Designing a minibinder against a YcfA family protein

The target, a YcfA family protein from Methanomicrobiales or one domain of it: MSLKKRDFSKAATSKGYIEVRAGNHVFYRFTDSEGKICDRVHTRMSHGSAKDLSNDLLAKMYKQMKFDKKTDLEEYIKCTFTEEKYRNHLRNKGYEV

The starting binder, 91 residues long: MSKKEISKILIKQANYYIAKIQVKIDKFEKEAKKKGLKPSSKEYKQLKKLFAGFAELAHDSVQAYDENASKEEVKELQRRSRKLVNELKKL

Backbone model:
């Protein structure tokens, strides 16, 4: 089953990201519990007719979002990797979220 | 100042302006929604453009930090930052 860009958008914006639509890209910036934008936790997607998240895109996104592996990002999109689990994961890596 | 330190400053600066501009954009959108309209003012359109620029700058600056970009790449990011800040000050 392929993952959709709209599913990522819904998951990310419900789990701590702000969305910035800009020309040919949509940018995502993570926020801490007070809503402050975090420095280095981010990703982006291209605008375009393609509705699916390609494996190449997922591989870039999971590293930018500081997941350890692509399957963690897939679980985040499917909602099995919760916001609190994600914040704990980032805190364990030293991010103040 | 090292290129890593410069990249970190650029990230923090871009994130600061993203947050500040977002507040202004949200106000325009809320006010227009009350009237059943979409925002169309010159200021709103320029804010959207600058918001996009700072978002792209933030993304590229994090990438520069994480991937240890060259001094030339970091200097170009600084130029982009100054240009965006100067354009914002005109509003």
């Amino acid at each position: 089953m392929s993952l959709k860009k709209r599913d990522f958008s819904k998951a990310a914006t419900s789990k701590g990201y702000i969305e910035v639509r800009a020309g040919n890209h949509v940018f995502y910036r993570f926020t801490d519990s007070e809503g402050k934008i975090c420095d280095r936790v981010h990703t982006r997607m291209s605008h375009g007719s393609a509705k699916d998240l390609s494996n190449d895109l997922l591989a870039k996104m999971y590293k930018q979002m500081k997941f350890d592996k692509k399957t963690d990002l897939e679980e985040y999109i499917k909602c099995t990797f919760t916001e609190e689990k994600y914040r704990n994961h980032l805190r364990n890596k030293g991010y103040e979220v | 100042m090292s290129k890593k330190e410069i990249s970190k400053i650029l990230i923090k600066q871009a994130n600061y302006y993203i947050a500040k501009i977002q507040v202004k954009i949200d106000k325009f959108e809320k006010e227009a929604k009350k009237k059943g309209l979409k925002p169309s003012s010159k200021e709103y359109k320029q804010l959207k453009k600058l918001f996009a620029g700072f978002a792209e700058l933030a993304h590229d600056s994090v990438q520069a930090y994480d991937e240890n970009a060259s001094k030339e790449e970091v200097k170009e990011l600084q130029r982009r930052s100054r240009k965006l800040v100067n354009e914002l000050k005109k509003l």

The site centres on the target's strands, where Val20, Ala22 and Phe27 form a nonpolar patch beside Arg29, His42 and Arg44. Target loops add Ile37, Asp39, Arg40 and Lys66. The binder lays helix 2 across the site, while helix 1 meets the target's Arg29, Ile37 and Asp39.

All structures here are computed, so every effect on binding is a prediction rather than a measurement. Each mutant is made from and compared with the baseline, the best design so far.

1. What does A52E+E56K+D66N, all on helix 2, do to the starting design? The mutant is predicted to bind far worse and is dropped. In the baseline, Ala52 rests against target Ala22, Glu56 lies on target Phe27, and Asp66 forms salt bridges with target Arg40 and Lys66. The mutant has no reliable pose. Losing those bridges may matter, but the edits cannot be judged separately.

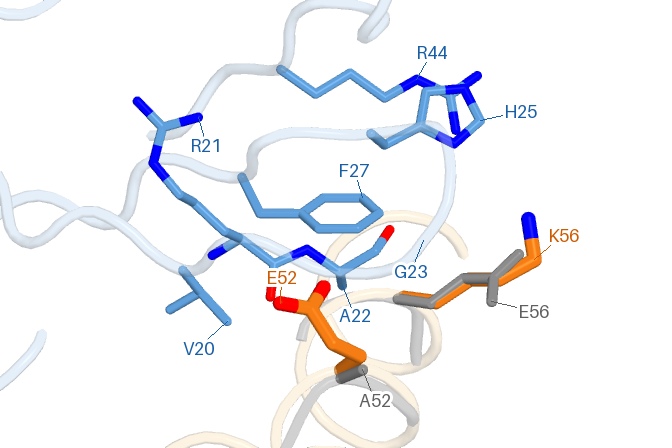
A52E and E56K are overlaid on the baseline pose near target Ala22, Phe27 and Arg44, with old side chains gray, new ones orange and target residues blue. Only one of the repeated predictions is pictured each time, with dashes for its possible hydrogen bonds; some don't hold up in repeat predictions, and the text doesn't count them.

2. How does Q22R+D60S+D66K fare? It is predicted to bind far worse, and the baseline stands. Binder Gln22, on helix 1, has no steady contact, and Asp60, on helix 2, only grazes target Arg44. The mutant's placement is uncertain, but a lysine replacing Asp66 could be repelled by target Arg40 and Lys66.

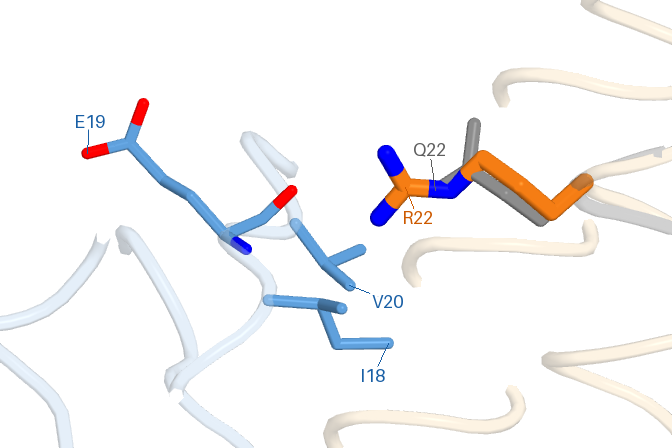
Q22R is overlaid on the baseline pose near target Ile18, Glu19 and Val20.

3. What comes of shortening a helix 2 amide with Q63N? This mutant is predicted to bind better and becomes the baseline. Binder Gln63 brushes target His42, whereas Asn63 brushes both His42 and Gln64, and binder His59 gains packing against target Thr43. The shorter side chain may let the helix settle more closely.

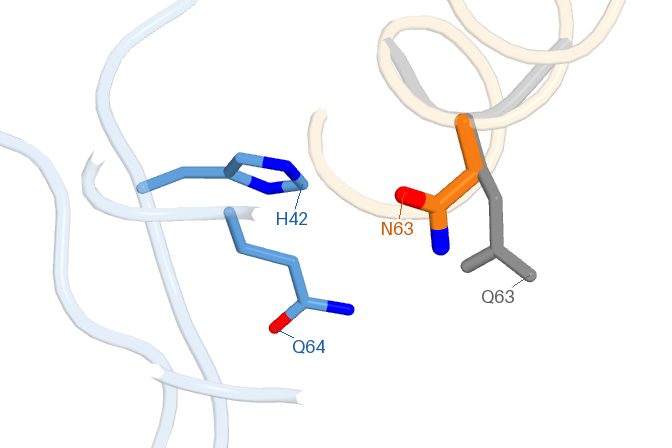
Q63N is shown with target His42 and Gln64.

4. What about shortening an acid with E56D? The mutant is predicted to bind better, so the edit is kept. Where Glu56 lies against target Phe27, Asp56 hydrogen-bonds to target His25 and forms a salt bridge with target Arg44. That arginine also gains a bridge from binder Asp60 and a hydrogen bond from binder His59. This polar network seems to outweigh lost packing on target Ile37 and Val20.

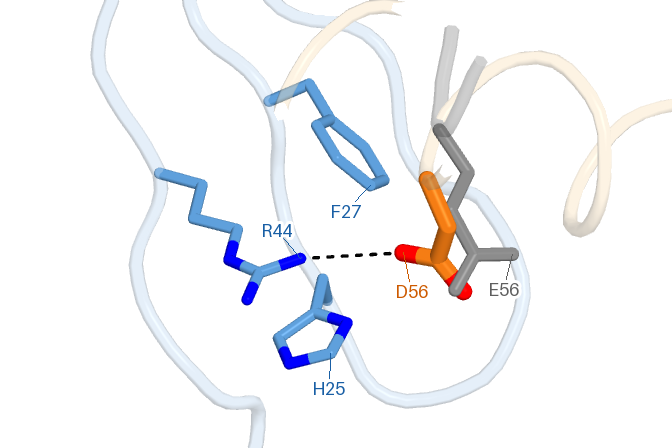
E56D is shown with target His25, Phe27 and Arg44.

5. What follows from Q22E+H59F+V62G? It is predicted to bind far worse and is set aside. Binder Gln22 has no steady partner, but His59, central on helix 2, packs against target Phe27, His42, Thr43 and Arg44 and hydrogen-bonds to His42 and Arg44. Binder Val62 leans on target Arg40 and His42. No dependable pose emerges. Glycine removes a side chain and can loosen a helix, though its share of the loss is unknown.

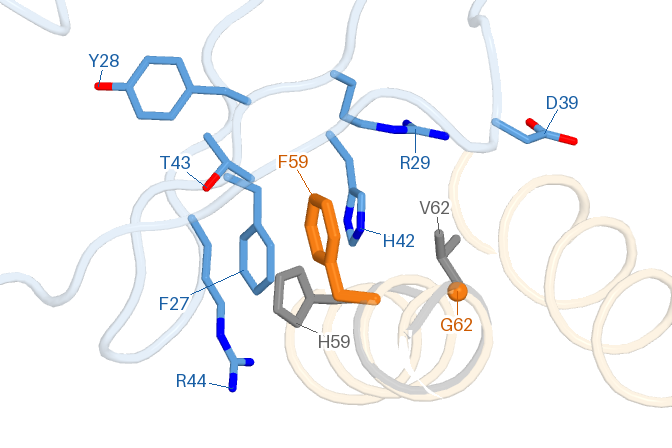
H59F and V62G are overlaid on the baseline pose near target Phe27, His42 and Arg44.

6. How does N15R+A55Q+A58N+K90A, spanning all three helices, compare? It is predicted to bind better, and all four edits carry forward. Binder position 15 trades hydrogen bonds to target Arg29 and Asp39 for a salt bridge with Asp39 and packing on Ile37 and Asp39. Gln55 adds target Ala22 to its contact with Phe27, Asn58 skims target Arg29, and position 90 remains without a partner. Binder Val62 also reaches Asp39. The new charge pair may help, but no edit is tested alone.

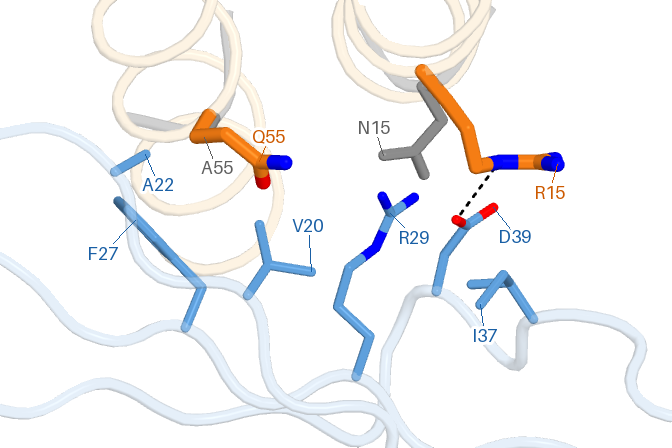
A55Q and N15R are shown with target Ala22, Phe27, Ile37 and Asp39.

7. What does S2T do in the binder's opening loop? The mutant is predicted to bind far worse and is discarded. Ser2 has no steady hold on the target, yet the mutant cannot be placed with confidence. The contacts do not explain this result.

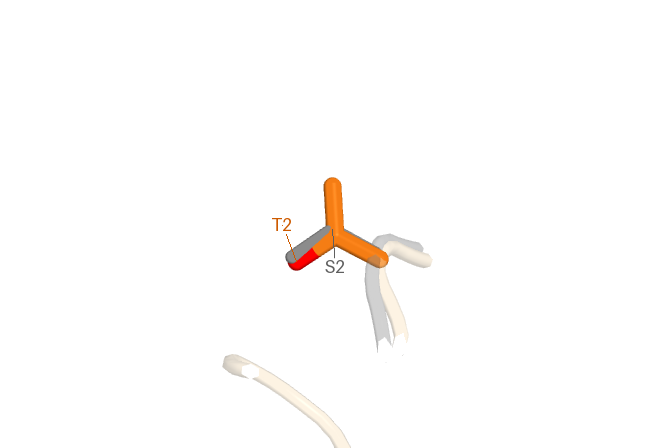
S2T is overlaid on the baseline pose, with no target residue close enough to draw.

8. Where does K8E+A19E+K45L, on helices 1 and 2, lead? This mutant is predicted to bind better and takes over as the baseline. None of these positions contacts the target steadily before or after, as Lys8 has already lost its starting salt bridge to target Asp39. Elsewhere, binder Asn58 gains a hydrogen bond to Asp39 and Gln55 leaves target Ala22, so the benefit appears indirect.

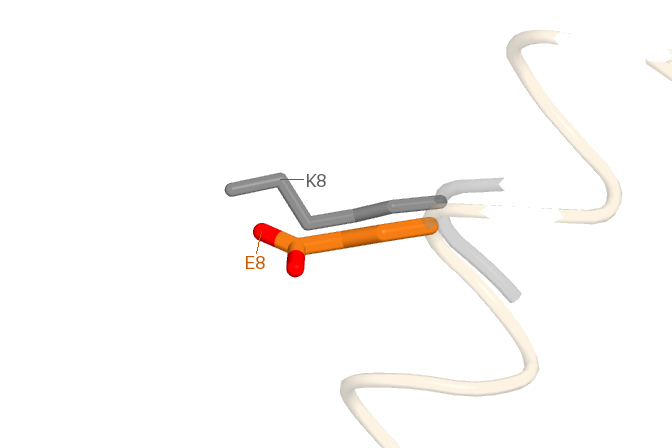
K8E is shown, with no target residue close enough to draw.

9. What is the effect of I11T+R15L+Y65M+D66R? It is predicted to bind far worse, leaving the baseline in place. There, Ile11 and Arg15 engage target Asp39, Tyr65 lies against target Arg40, and Asp66 pairs with target Arg40 and Lys66. The mutant lacks a trustworthy pose, plausibly because it gives up complementary charges on both helices.

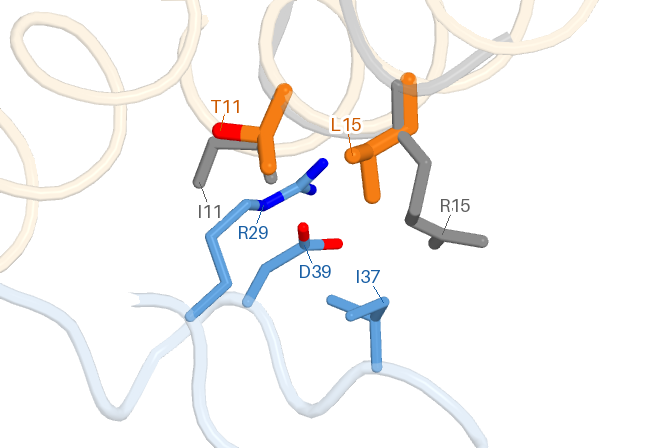
R15L and I11T are overlaid on the baseline pose near target Arg29, Ile37 and Asp39.

10. How does the aromatic edit D56W fare? The mutant is predicted to bind far worse, so Asp56 stays. Trp56 packs against target His25, Phe27 and Arg44, but the aspartate's hydrogen bond and salt bridge disappear, as does the bridge from binder Asp60 to Arg44. Extra packing apparently cannot replace this polar network.

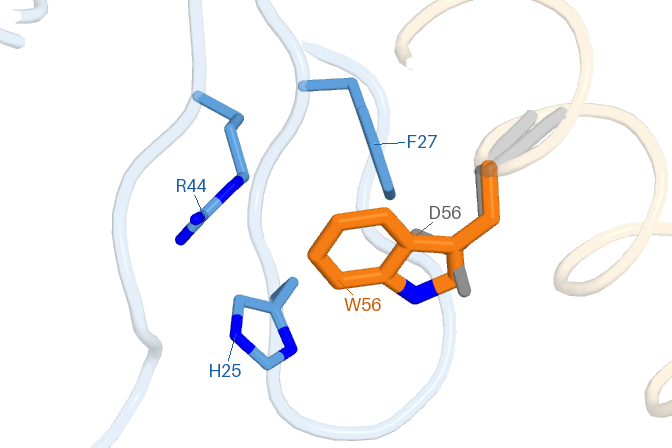
D56W is shown with target His25, Phe27 and Arg44.

11. What happens when F51Y adds a hydroxyl on helix 2? Predicted binding is about the same, and the edit is not kept. Either ring covers target Val20 and Ala22. Binder Gln55 and Asn58 gain hydrogen bonds to target Arg29 while His59 loses its bond to target Arg44, changes that may cancel.

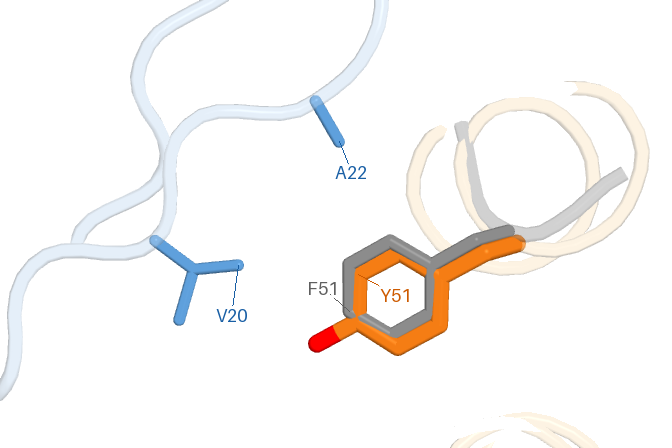
F51Y is shown with target Val20 and Ala22.

12. What results from H59T+N63Q+Y65D? It is predicted to bind worse and is dropped. Thr59 hydrogen-bonds to target Arg29 and still touches Arg44, but lacks the histidine's other contacts. Binder position 63 shifts its hydrogen bond from target His42 to Gln64. Asp65 replaces packing on target Arg40 with a salt bridge, joined by binder Glu8, and binder Gln55 bonds to Arg29. The new polar links seem not to repay the loss of two rings.

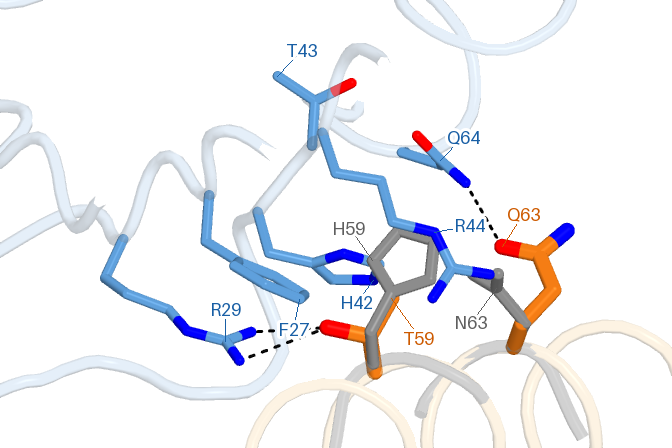
H59T and N63Q are shown with target Arg29, His42, Arg44 and Gln64.

13. What does Y65R do on its own? It is predicted to bind far worse, and Tyr65 is retained. The tyrosine lies against target Arg40, so an arginine here would probably bring two positive charges together, although there is no reliable pose to confirm it.

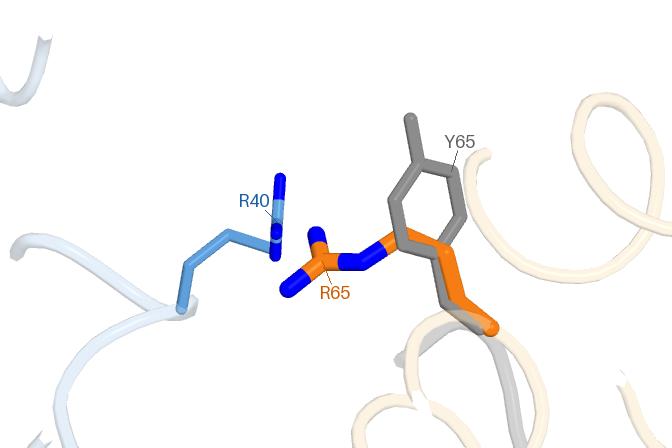
Y65R is overlaid on the baseline pose beside target Arg40.

14. What about swapping an acid for an amide with D60Q? This mutant is predicted to bind far worse and is rejected. Its pose is uncertain, but neutral glutamine cannot reproduce the salt bridge between binder Asp60 and target Arg44, which suggests that the charge matters in this baseline.

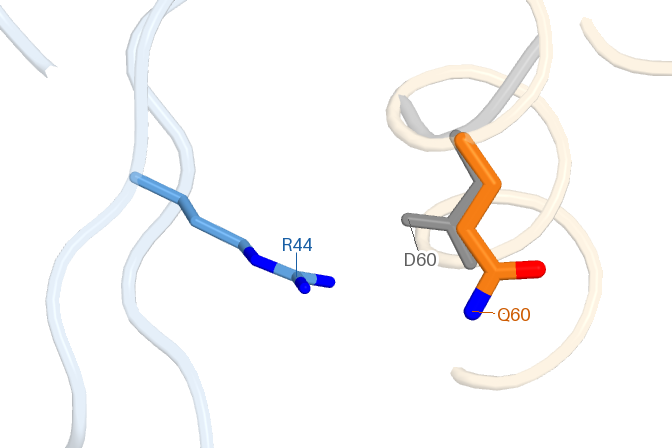
D60Q is overlaid on the baseline pose beside target Arg44.

15. How does Q55Y+N58A+H59F+N63Q compare? It is predicted to bind about as well, and the baseline stands. Tyr55 spreads from target Phe27 onto Val20, Ala22 and Arg29. Phe59 keeps the histidine's packing and adds target Gln64, while Gln63 preserves the bond to target His42. However, binder positions 56, 58 and 59 lose their hydrogen bonds, Asp60 its salt bridge, and Val62 its contact with target Asp39. Broader packing may offset these losses.

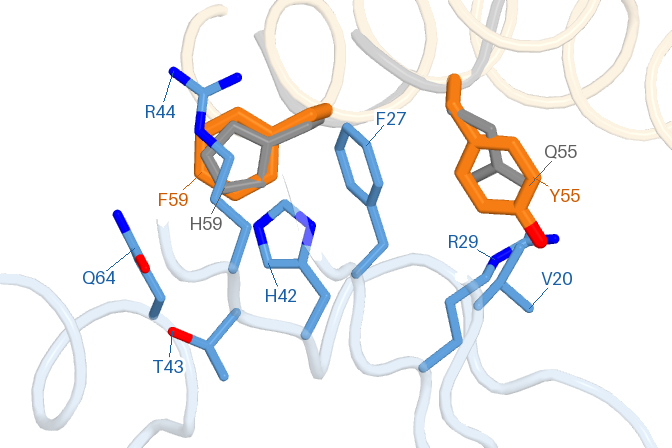
H59F and Q55Y are shown with target Val20, Phe27, His42 and Arg44.

16. And with methionine instead, in Q55M+N58A+H59F+N63Q? Predicted binding is essentially unchanged, and nothing carries forward. Met55 covers the same target residues as the tyrosine, and Phe59 packs as in the previous mutant. Binder positions 58, 59 and 63 lose their hydrogen bonds, Arg15 leaves target Ile37, and Val62 leaves target Asp39. Phenylalanine thus seems tolerable at 59, at least alongside these edits.

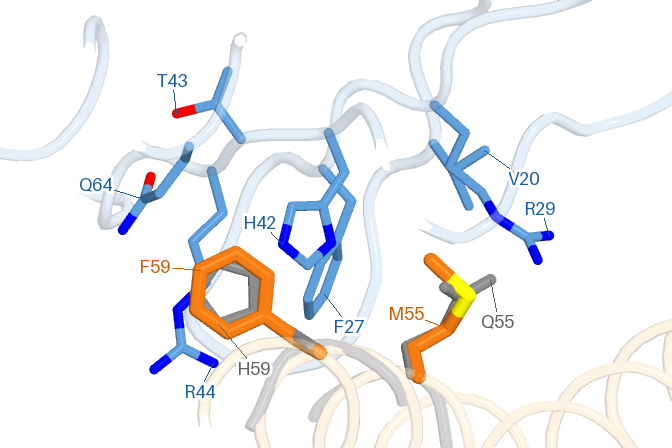
H59F and Q55M are shown with target Val20, Phe27, His42 and Arg44.

17. What comes of Q55N? The mutant is predicted to bind much like the baseline, which keeps Gln55. Asn55 still touches target Phe27, adds Ala22 and hydrogen-bonds to Arg29, while binder Arg15 no longer crowds that arginine. These gains may be balanced by lost links from binder Asn58 to target Asp39 and from binder Asp60 to target Arg44.

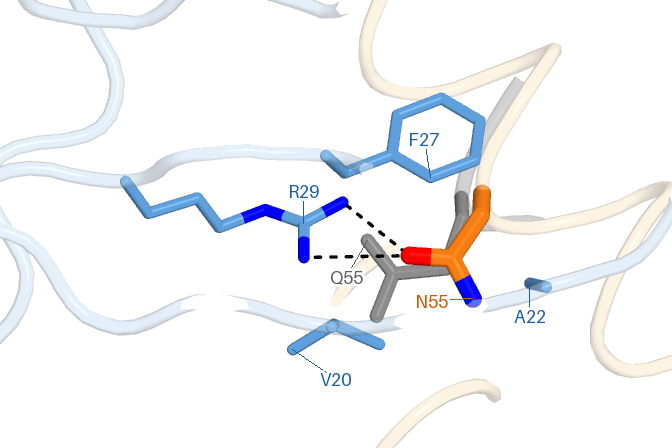
Q55N is shown with target Ala22, Phe27 and Arg29.

18. What does R15D+I18K+D56A+V62E do? It is predicted to bind far worse and is discarded. Binder Arg15 and Val62 both touch target Asp39, which could repel acids in their place. Ile18 grazes target Arg29, an awkward neighbour for lysine, and Ala56 cannot bond to target His25 or Arg44 as aspartate does. With no dependable pose, any of these could contribute.

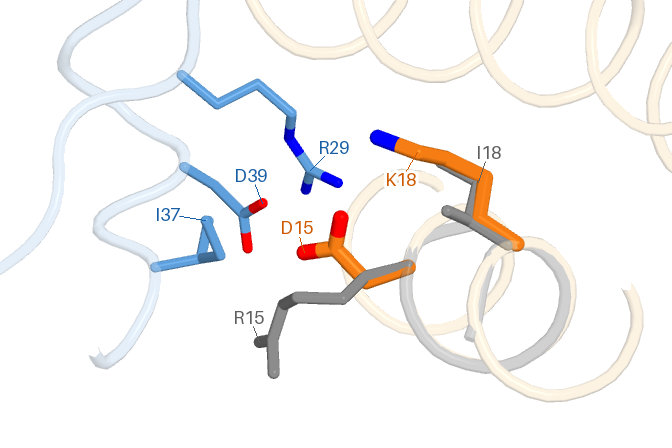
R15D and I18K are overlaid on the baseline pose near target Arg29, Ile37 and Asp39.

19. How does F28K, on helix 1, fare? Predicted binding stays about level, and the edit is not adopted. Neither side chain makes steady contact with the target, which fits the lack of change.

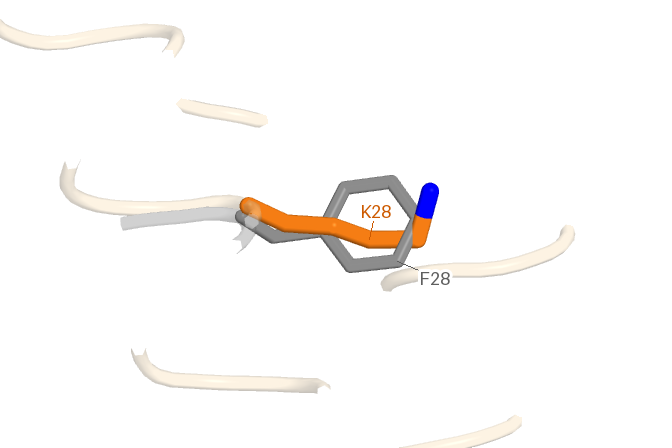
F28K is shown, with no target residue close enough to draw.

The best design is mutant 8, which carries K8E+N15R+A19E+K45L+A55Q+E56D+A58N+Q63N+K90A. It is predicted to bind far better than the start, with a confidently modelled interface.

Its sequence: MSKKEISEILIKQARYYIEKIQVKIDKFEKEAKKKGLKPSSKEYLQLKKLFAGFQDLNHDSVNAYDENASKEEVKELQRRSRKLVNELKAL

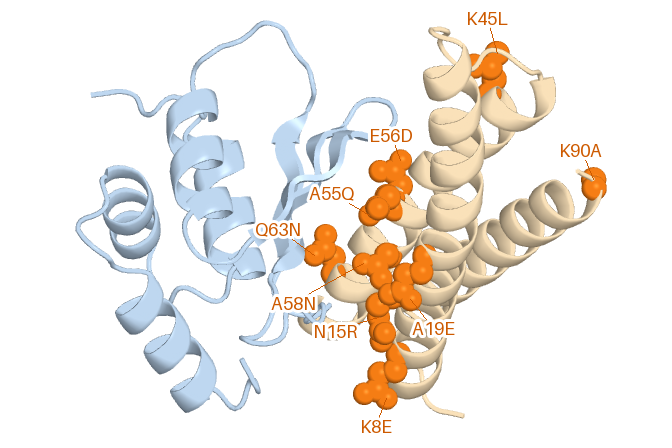
The final complex shows the target in pale blue, the binder in pale orange and side chains that differ from the start as orange spheres.

The predictions favor a binder whose helix 2 meets the target's positive charges with acids: Asp56 for target His25 and Arg44, Asp60 for Arg44, and Asp66 for Arg40 and Lys66. Single edits support the first two, while Asp66 is changed only in combinations. At the centre, they favor a ring at binder position 59, histidine or possibly phenylalanine, with Val62 and the short amide Asn63 beside target His42, and Tyr65 against target Arg40.

Toward the target's nonpolar patch, binder position 51 accepts either phenylalanine or tyrosine, and position 55 takes varied side chains. Target Asp39 is met by binder Ile11, Arg15 and Asn58, though their separate contributions are unknown. The predictions argue against a bulky aromatic at binder position 56, a neutral residue at 60, positive charge at 65 or 66 and, more tentatively, acids at 15 and 62.